Interviewer: A methionine sits on a helix of this target, a bacterial heavy metal-binding domain-containing protein, and a nanobody is modelled against it.

The target sequence is: MTSNSLLDREIIGALGNVTGISATAASTDKGFRKAEQEALADIMRQGIQMGANAIVDLKMTTGSYEQQGSQWMVSKVVYYGTAVKV

The starting nanobody is: QVQLVESGGGPVEAGGSLRLSCAASGRTSSIFQLAWFRQAPGKEREFLSVLMWKGDGSSIADSVKGRFTMSRDPAKITVYLQMNGLKPEDTAVYYCAAGRPLLLYLSERPEDYDDWGQGTQVTVSS

Numbering runs sequentially along each chain, without an antibody scheme. How do they meet?

Designer: Every structure and binding effect here is computed, not measured. That methionine, the target's M44, touches binder F32 in CDR1 and L102 and L104 in CDR3. The two leucines also form backbone hydrogen bonds with a target strand, at I55 and N53. Each trial is compared with the parent, the best design so far.

Interviewer: Is the binder with K54R and R100M predicted to bind worse than the parent?

Designer: Yes, worse. In CDR2, K54 only grazes target A41, while R100 in CDR3 rests against target L7. The variant has no reliable pose, and neither substitution can be blamed alone.

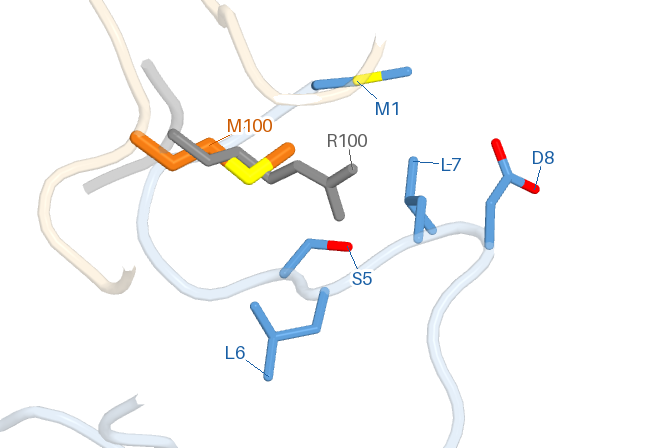
R100M near target S5, L6, L7 and D8, with the old side chain gray, the new one orange and target residues blue. The close-ups each come from a single predicted structure, whose polar contacts are dashed; the text goes by what most predictions agree on, which may be fewer bonds.

Interviewer: A colleague expects G55V to weaken binding. Do the predictions agree?

Designer: They do. Binder G55, in CDR2, has no stable target contact, and with valine the placement becomes uncertain. The contacts don't explain why.

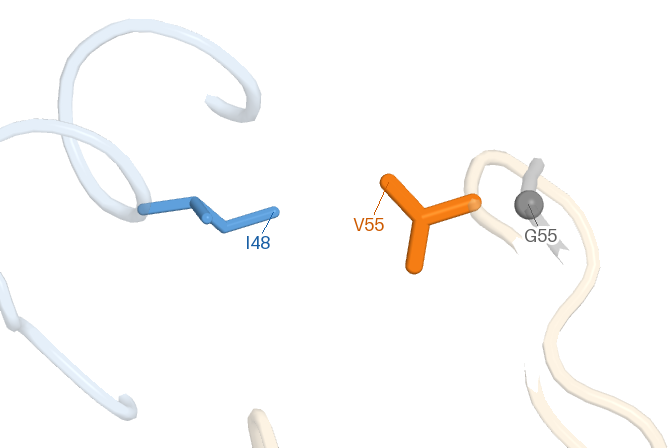
G55V overlaid on the parent's pose, with target I48.

Interviewer: What do R27F and L103V together do to target engagement?

Designer: They probably weaken it. R27 in CDR1 brushes target E36, and L103 in CDR3 lies against target L6. A shorter valine might lose that contact, but with paired substitutions and no dependable pose, that is a guess.

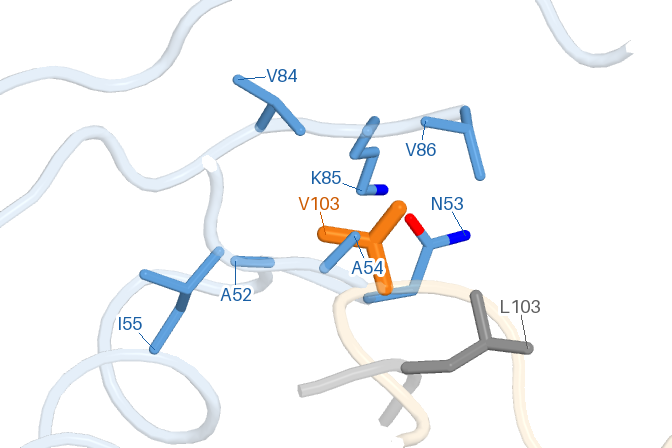
L103V overlaid on the parent's pose, near target N53, I55 and V86.

Interviewer: How do R109V and E111Y, both in CDR3, affect complex formation?

Designer: It is predicted to be disfavoured. R109 forms a salt bridge with target D8, though it also lies against the like-charged R9. E111 hardly reaches target L7 and D8. Removing both charges leaves no convincing pose.

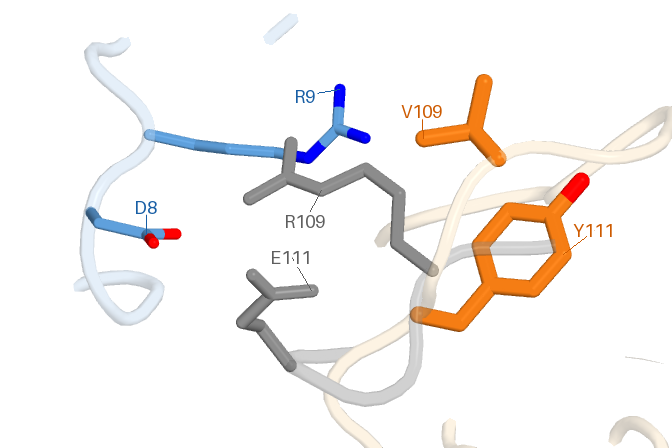
R109V and E111Y overlaid on the parent's pose, with target D8 and R9.

Interviewer: Gain, loss or no change from L104I?

Designer: A predicted loss. Binder L104 nestles among target M44, I48, N53, A54 and I55, and the isoleucine variant cannot be placed reliably. Isoleucine is equally hydrophobic but branches nearer the backbone, so shape may matter.

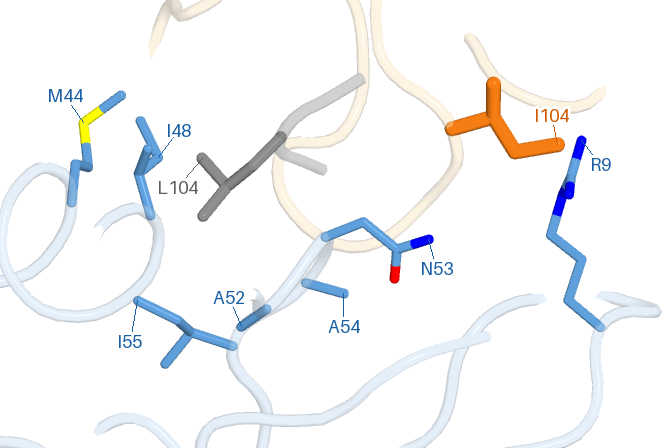
L104I overlaid on the parent's pose, among target M44, I48, N53 and I55.

Interviewer: Would the binder do better or worse after L104N?

Designer: Worse, the prediction says, again without a settled pose. Asparagine branches like leucine, but its polar amide is presumably a poor partner for target M44, I48 and I55.

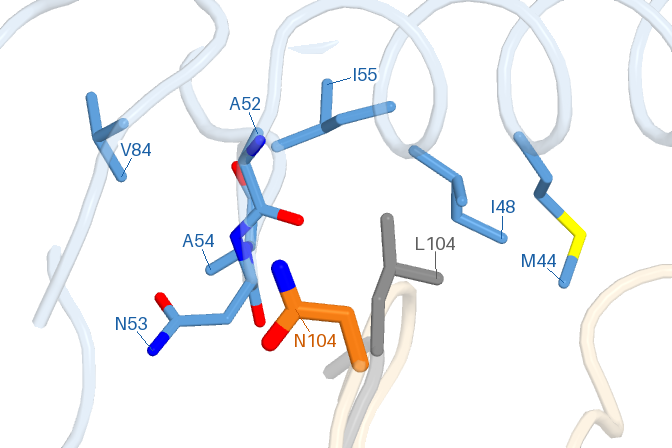
L104N overlaid on the parent's pose, among target M44, I48 and I55.

Interviewer: Is the variant with F32Y and L104G a poorer binder than the parent?

Designer: Yes, it is predicted to be, and its position is unresolved. Tyrosine adds a hydroxyl to a ring that touches target M44 and I48, while glycine removes L104's side chain entirely. Either could hurt.

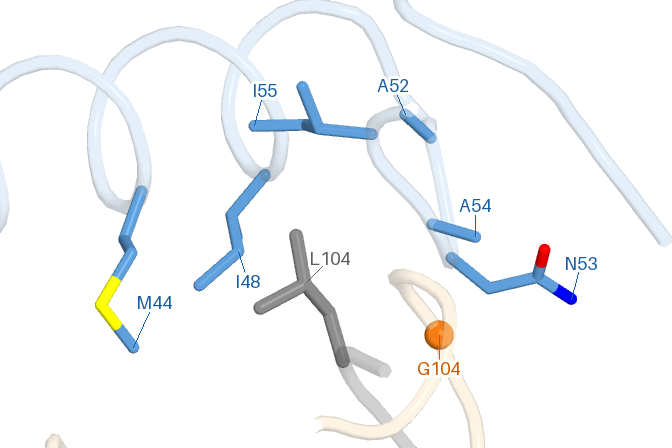
L104G overlaid on the parent's pose, with target M44, I48 and I55.

Interviewer: My colleague suspects that S29I with R109Y binds more poorly. Your view?

Designer: The prediction supports that. S29 in CDR1 touches target Q37, and tyrosine cannot reproduce R109's salt bridge to target D8. No trustworthy pose emerges to separate the effects, so the starting design remains the parent.

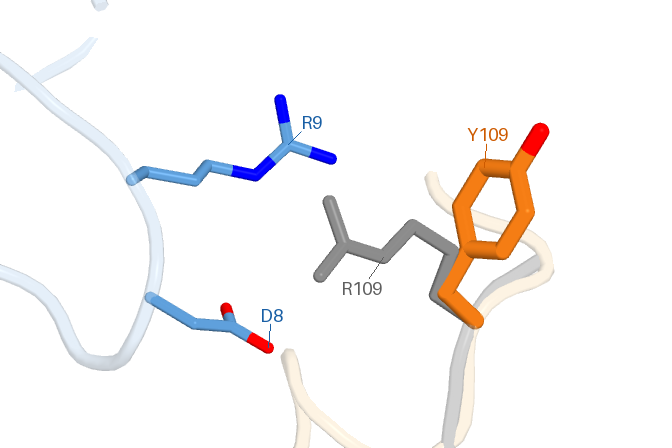
R109Y overlaid on the parent's pose, beside target D8 and R9.

Interviewer: What is the consequence of K54S for engagement?

Designer: Probably none. Lysine's glancing contact with target A41 disappears, and binder R109 stops packing against target R9. Neither seems to contribute much, and the parent stays.

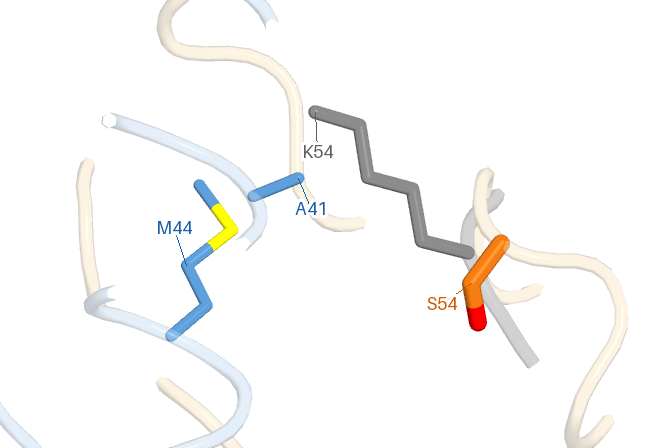
K54S near target A41 and M44.

Interviewer: What do M52F and G99L do to complex formation?

Designer: It is predicted to be strongly favoured, and this becomes the parent. In CDR2, M52 has no steady contact, whereas F52 lies against target M44, an aromatic ring being a good partner for methionine. Position 99, in CDR3, holds no lasting target contact before or after.

The pose also shifts. Binder F32 and K54 reach target L40, and P101 reaches L6, while Y105's packing on target R9 and R109's salt bridge to D8 are lost. More hydrophobic contact on the helix may explain the gain, but L99 could help by shaping its loop, so the credit belongs to the pair.

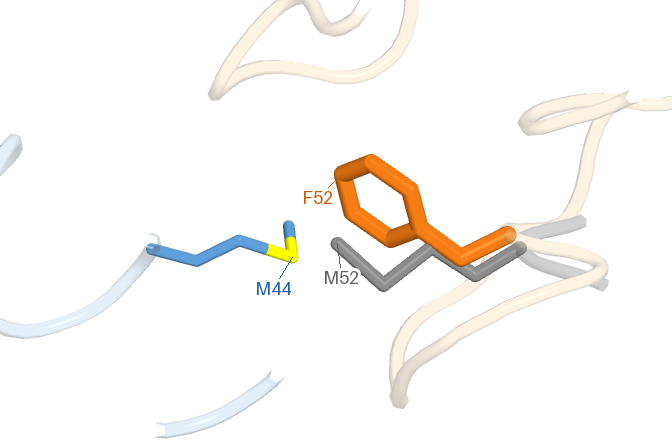
M52F beside target M44, with the old binder overlaid on the new pose.

Interviewer: Is P101R a gain, a loss or neither?

Designer: A predicted gain, and it is carried forward. In CDR3, proline touches target S5 and L6, while arginine lies along L6 and L7. Its long aliphatic stem may suit those leucines, or removing proline may relax the loop.

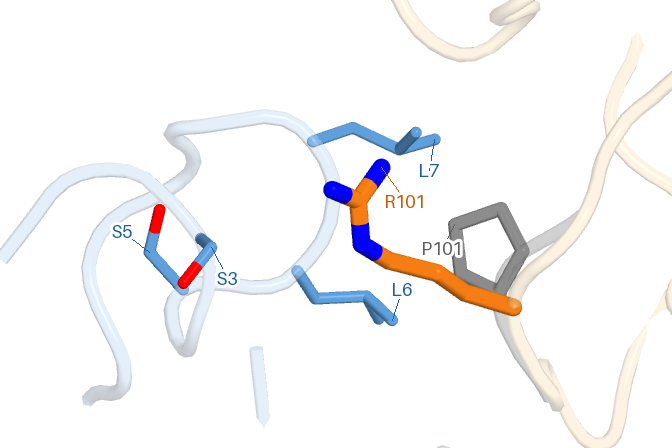
P101R near target S5, L6 and L7.

Interviewer: Would this parent bind better or worse after G55V?

Designer: Better, in the prediction, so valine joins the parent. Glycine makes no steady contact, but valine meets L40, A41 and M44 on the target helix. The same substitution hurts the starting design. Plausibly the shifted pose now puts a hydrophobic patch within its reach.

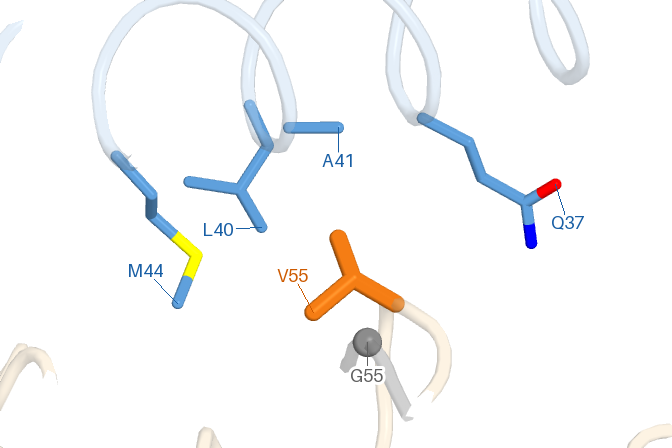
G55V against target L40, A41 and M44.

Interviewer: Is the R101V variant predicted to bind worse than the parent?

Designer: No, they're comparable, and arginine stays. In this parent R101 no longer holds a steady target contact, and valine merely touches target S5. That suggests arginine's earlier benefit need not come from its charge or its reach.

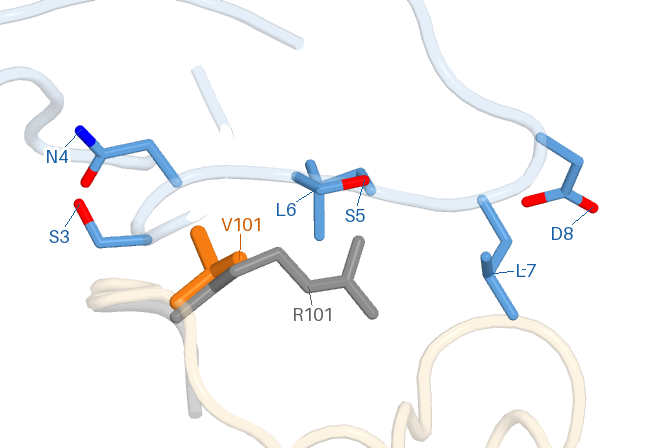
R101V near target S5, L6 and L7.

Interviewer: My colleague thinks L102R weakens binding. Is that the prediction?

Designer: Yes, and by a large margin. Binder L102 packs against target L40, M44, I55 and L58. Arginine keeps the backbone hydrogen bond to I55 but packs only against L58, and binder F32 trades L58 for M44. The likely cost is lost packing and a charge in hydrophobic surroundings.

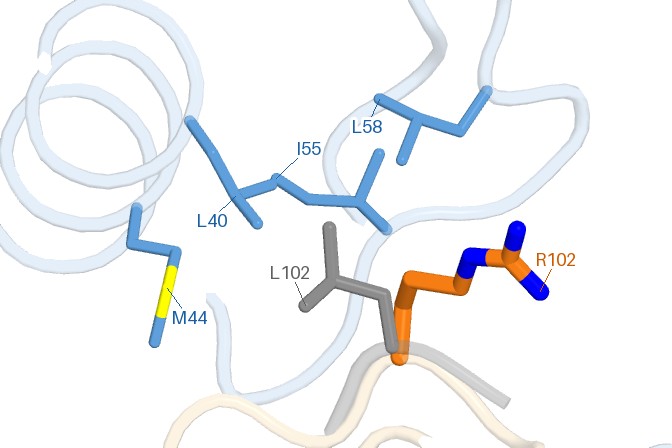
L102R among target L40, M44, I55 and L58.

Interviewer: What does L104I do to engagement in the present parent?

Designer: It probably makes it much weaker. Both residues touch target M44, G47, I48, A52, N53, A54 and I55, and both keep the backbone hydrogen bond to N53. The contacts therefore don't explain it. I infer that isoleucine's branching fits the pocket poorly.

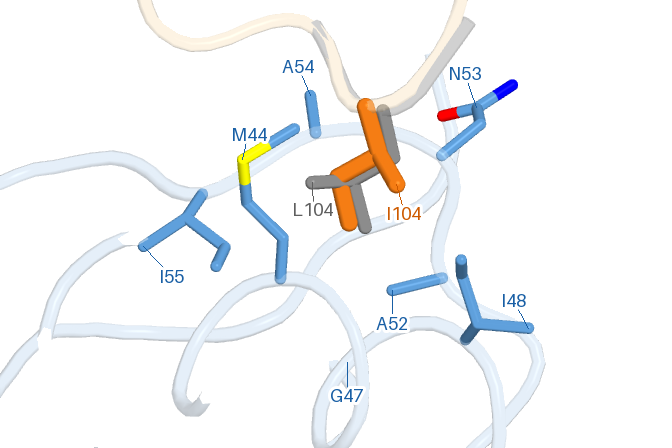
L104I among target M44, G47, I48, A52 and I55.

Interviewer: And the effect of L104M on complex formation?

Designer: It is predicted to be disfavoured, though less severely. Methionine keeps the same neighbours and backbone bond, so again the contacts offer no reason. A flexible, unbranched chain may fill the space less snugly. Leucine stays.

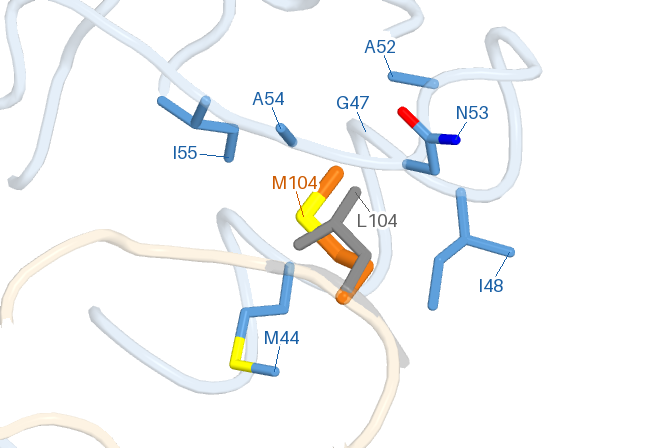
L104M among target M44, G47, I48, A52 and I55.

Interviewer: Gain, loss or no change from K54R alone?

Designer: No predicted change, so lysine stays. Arginine preserves the packing on target L40 and adds a salt bridge to E36. Exposed salt bridges often barely repay the cost of shedding water, which may apply here.

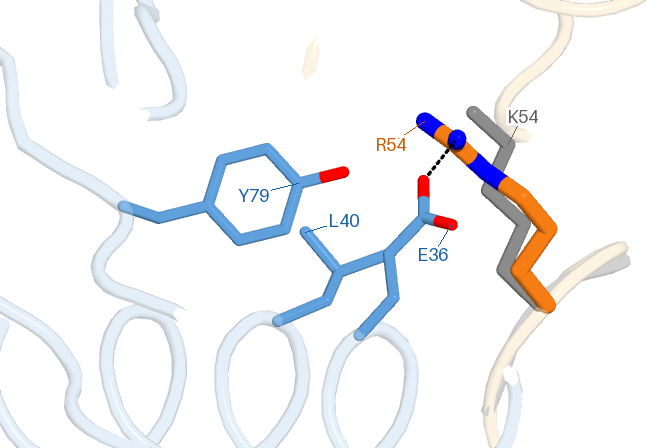
K54R near target E36 and L40.

Interviewer: Would binding be better or worse after D114N?

Designer: Neither, it is expected to be similar, and the parent stands. This CDR3 position has no persistent target contact with either side chain. Binder R109 regains its packing on target R9, without evident benefit.

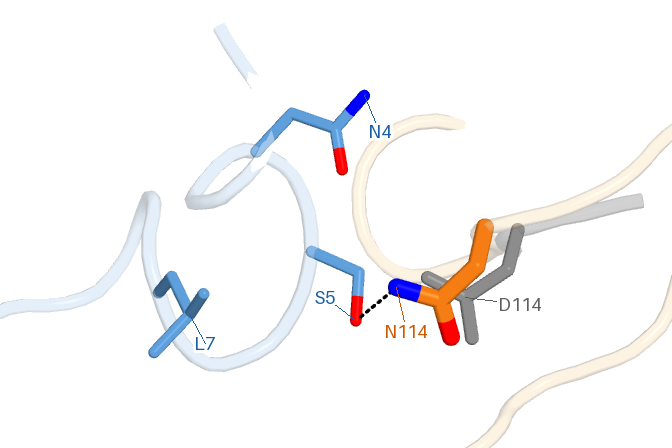
D114N with target N4, S5 and L7.

Interviewer: Which design comes out best overall?

Designer: The one carrying M52F, G55V, G99L and P101R. It is predicted to bind far better than the start, with a confidently modelled interface.

Its sequence is: QVQLVESGGGPVEAGGSLRLSCAASGRTSSIFQLAWFRQAPGKEREFLSVLFWKVDGSSIADSVKGRFTMSRDPAKITVYLQMNGLKPEDTAVYYCAALRRLLLYLSERPEDYDDWGQGTQVTVSS

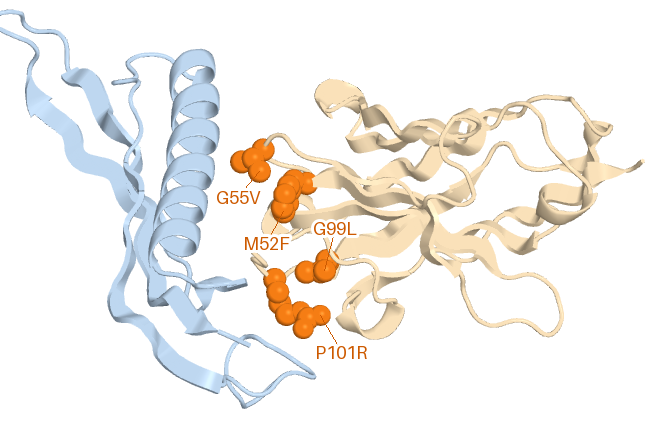
The whole final complex, with the target pale blue, the binder pale orange and side chains that differ from the start as orange spheres.

Interviewer: So what does this target want from a binder?

Designer: The predictions favour hydrophobic coverage of the target helix around L40 and M44, together with backbone hydrogen bonds to the strand at N53 and I55. Binder L102 and L104 supply both. Position 102 wants a nonpolar side chain, and 104 prefers leucine to every alternative tried.

Around them, the favoured design has aromatic rings at 32, against target L40 and L58, and at 52, against M44, the latter introduced together with L99. A small hydrophobic valine at 55 helps, but only in the later pose.

The edges seem more tolerant. Position 101 does better with arginine than proline and also accepts valine, and the single substitutions at 54 and 114 change little. Binder D112 keeps a salt bridge to target R9, though its worth is untested.

The predictions argue against a charge at 102, against even conservative replacements at 104, and against assuming that an extra salt bridge, or an unchanged set of contacts, guarantees a good fit.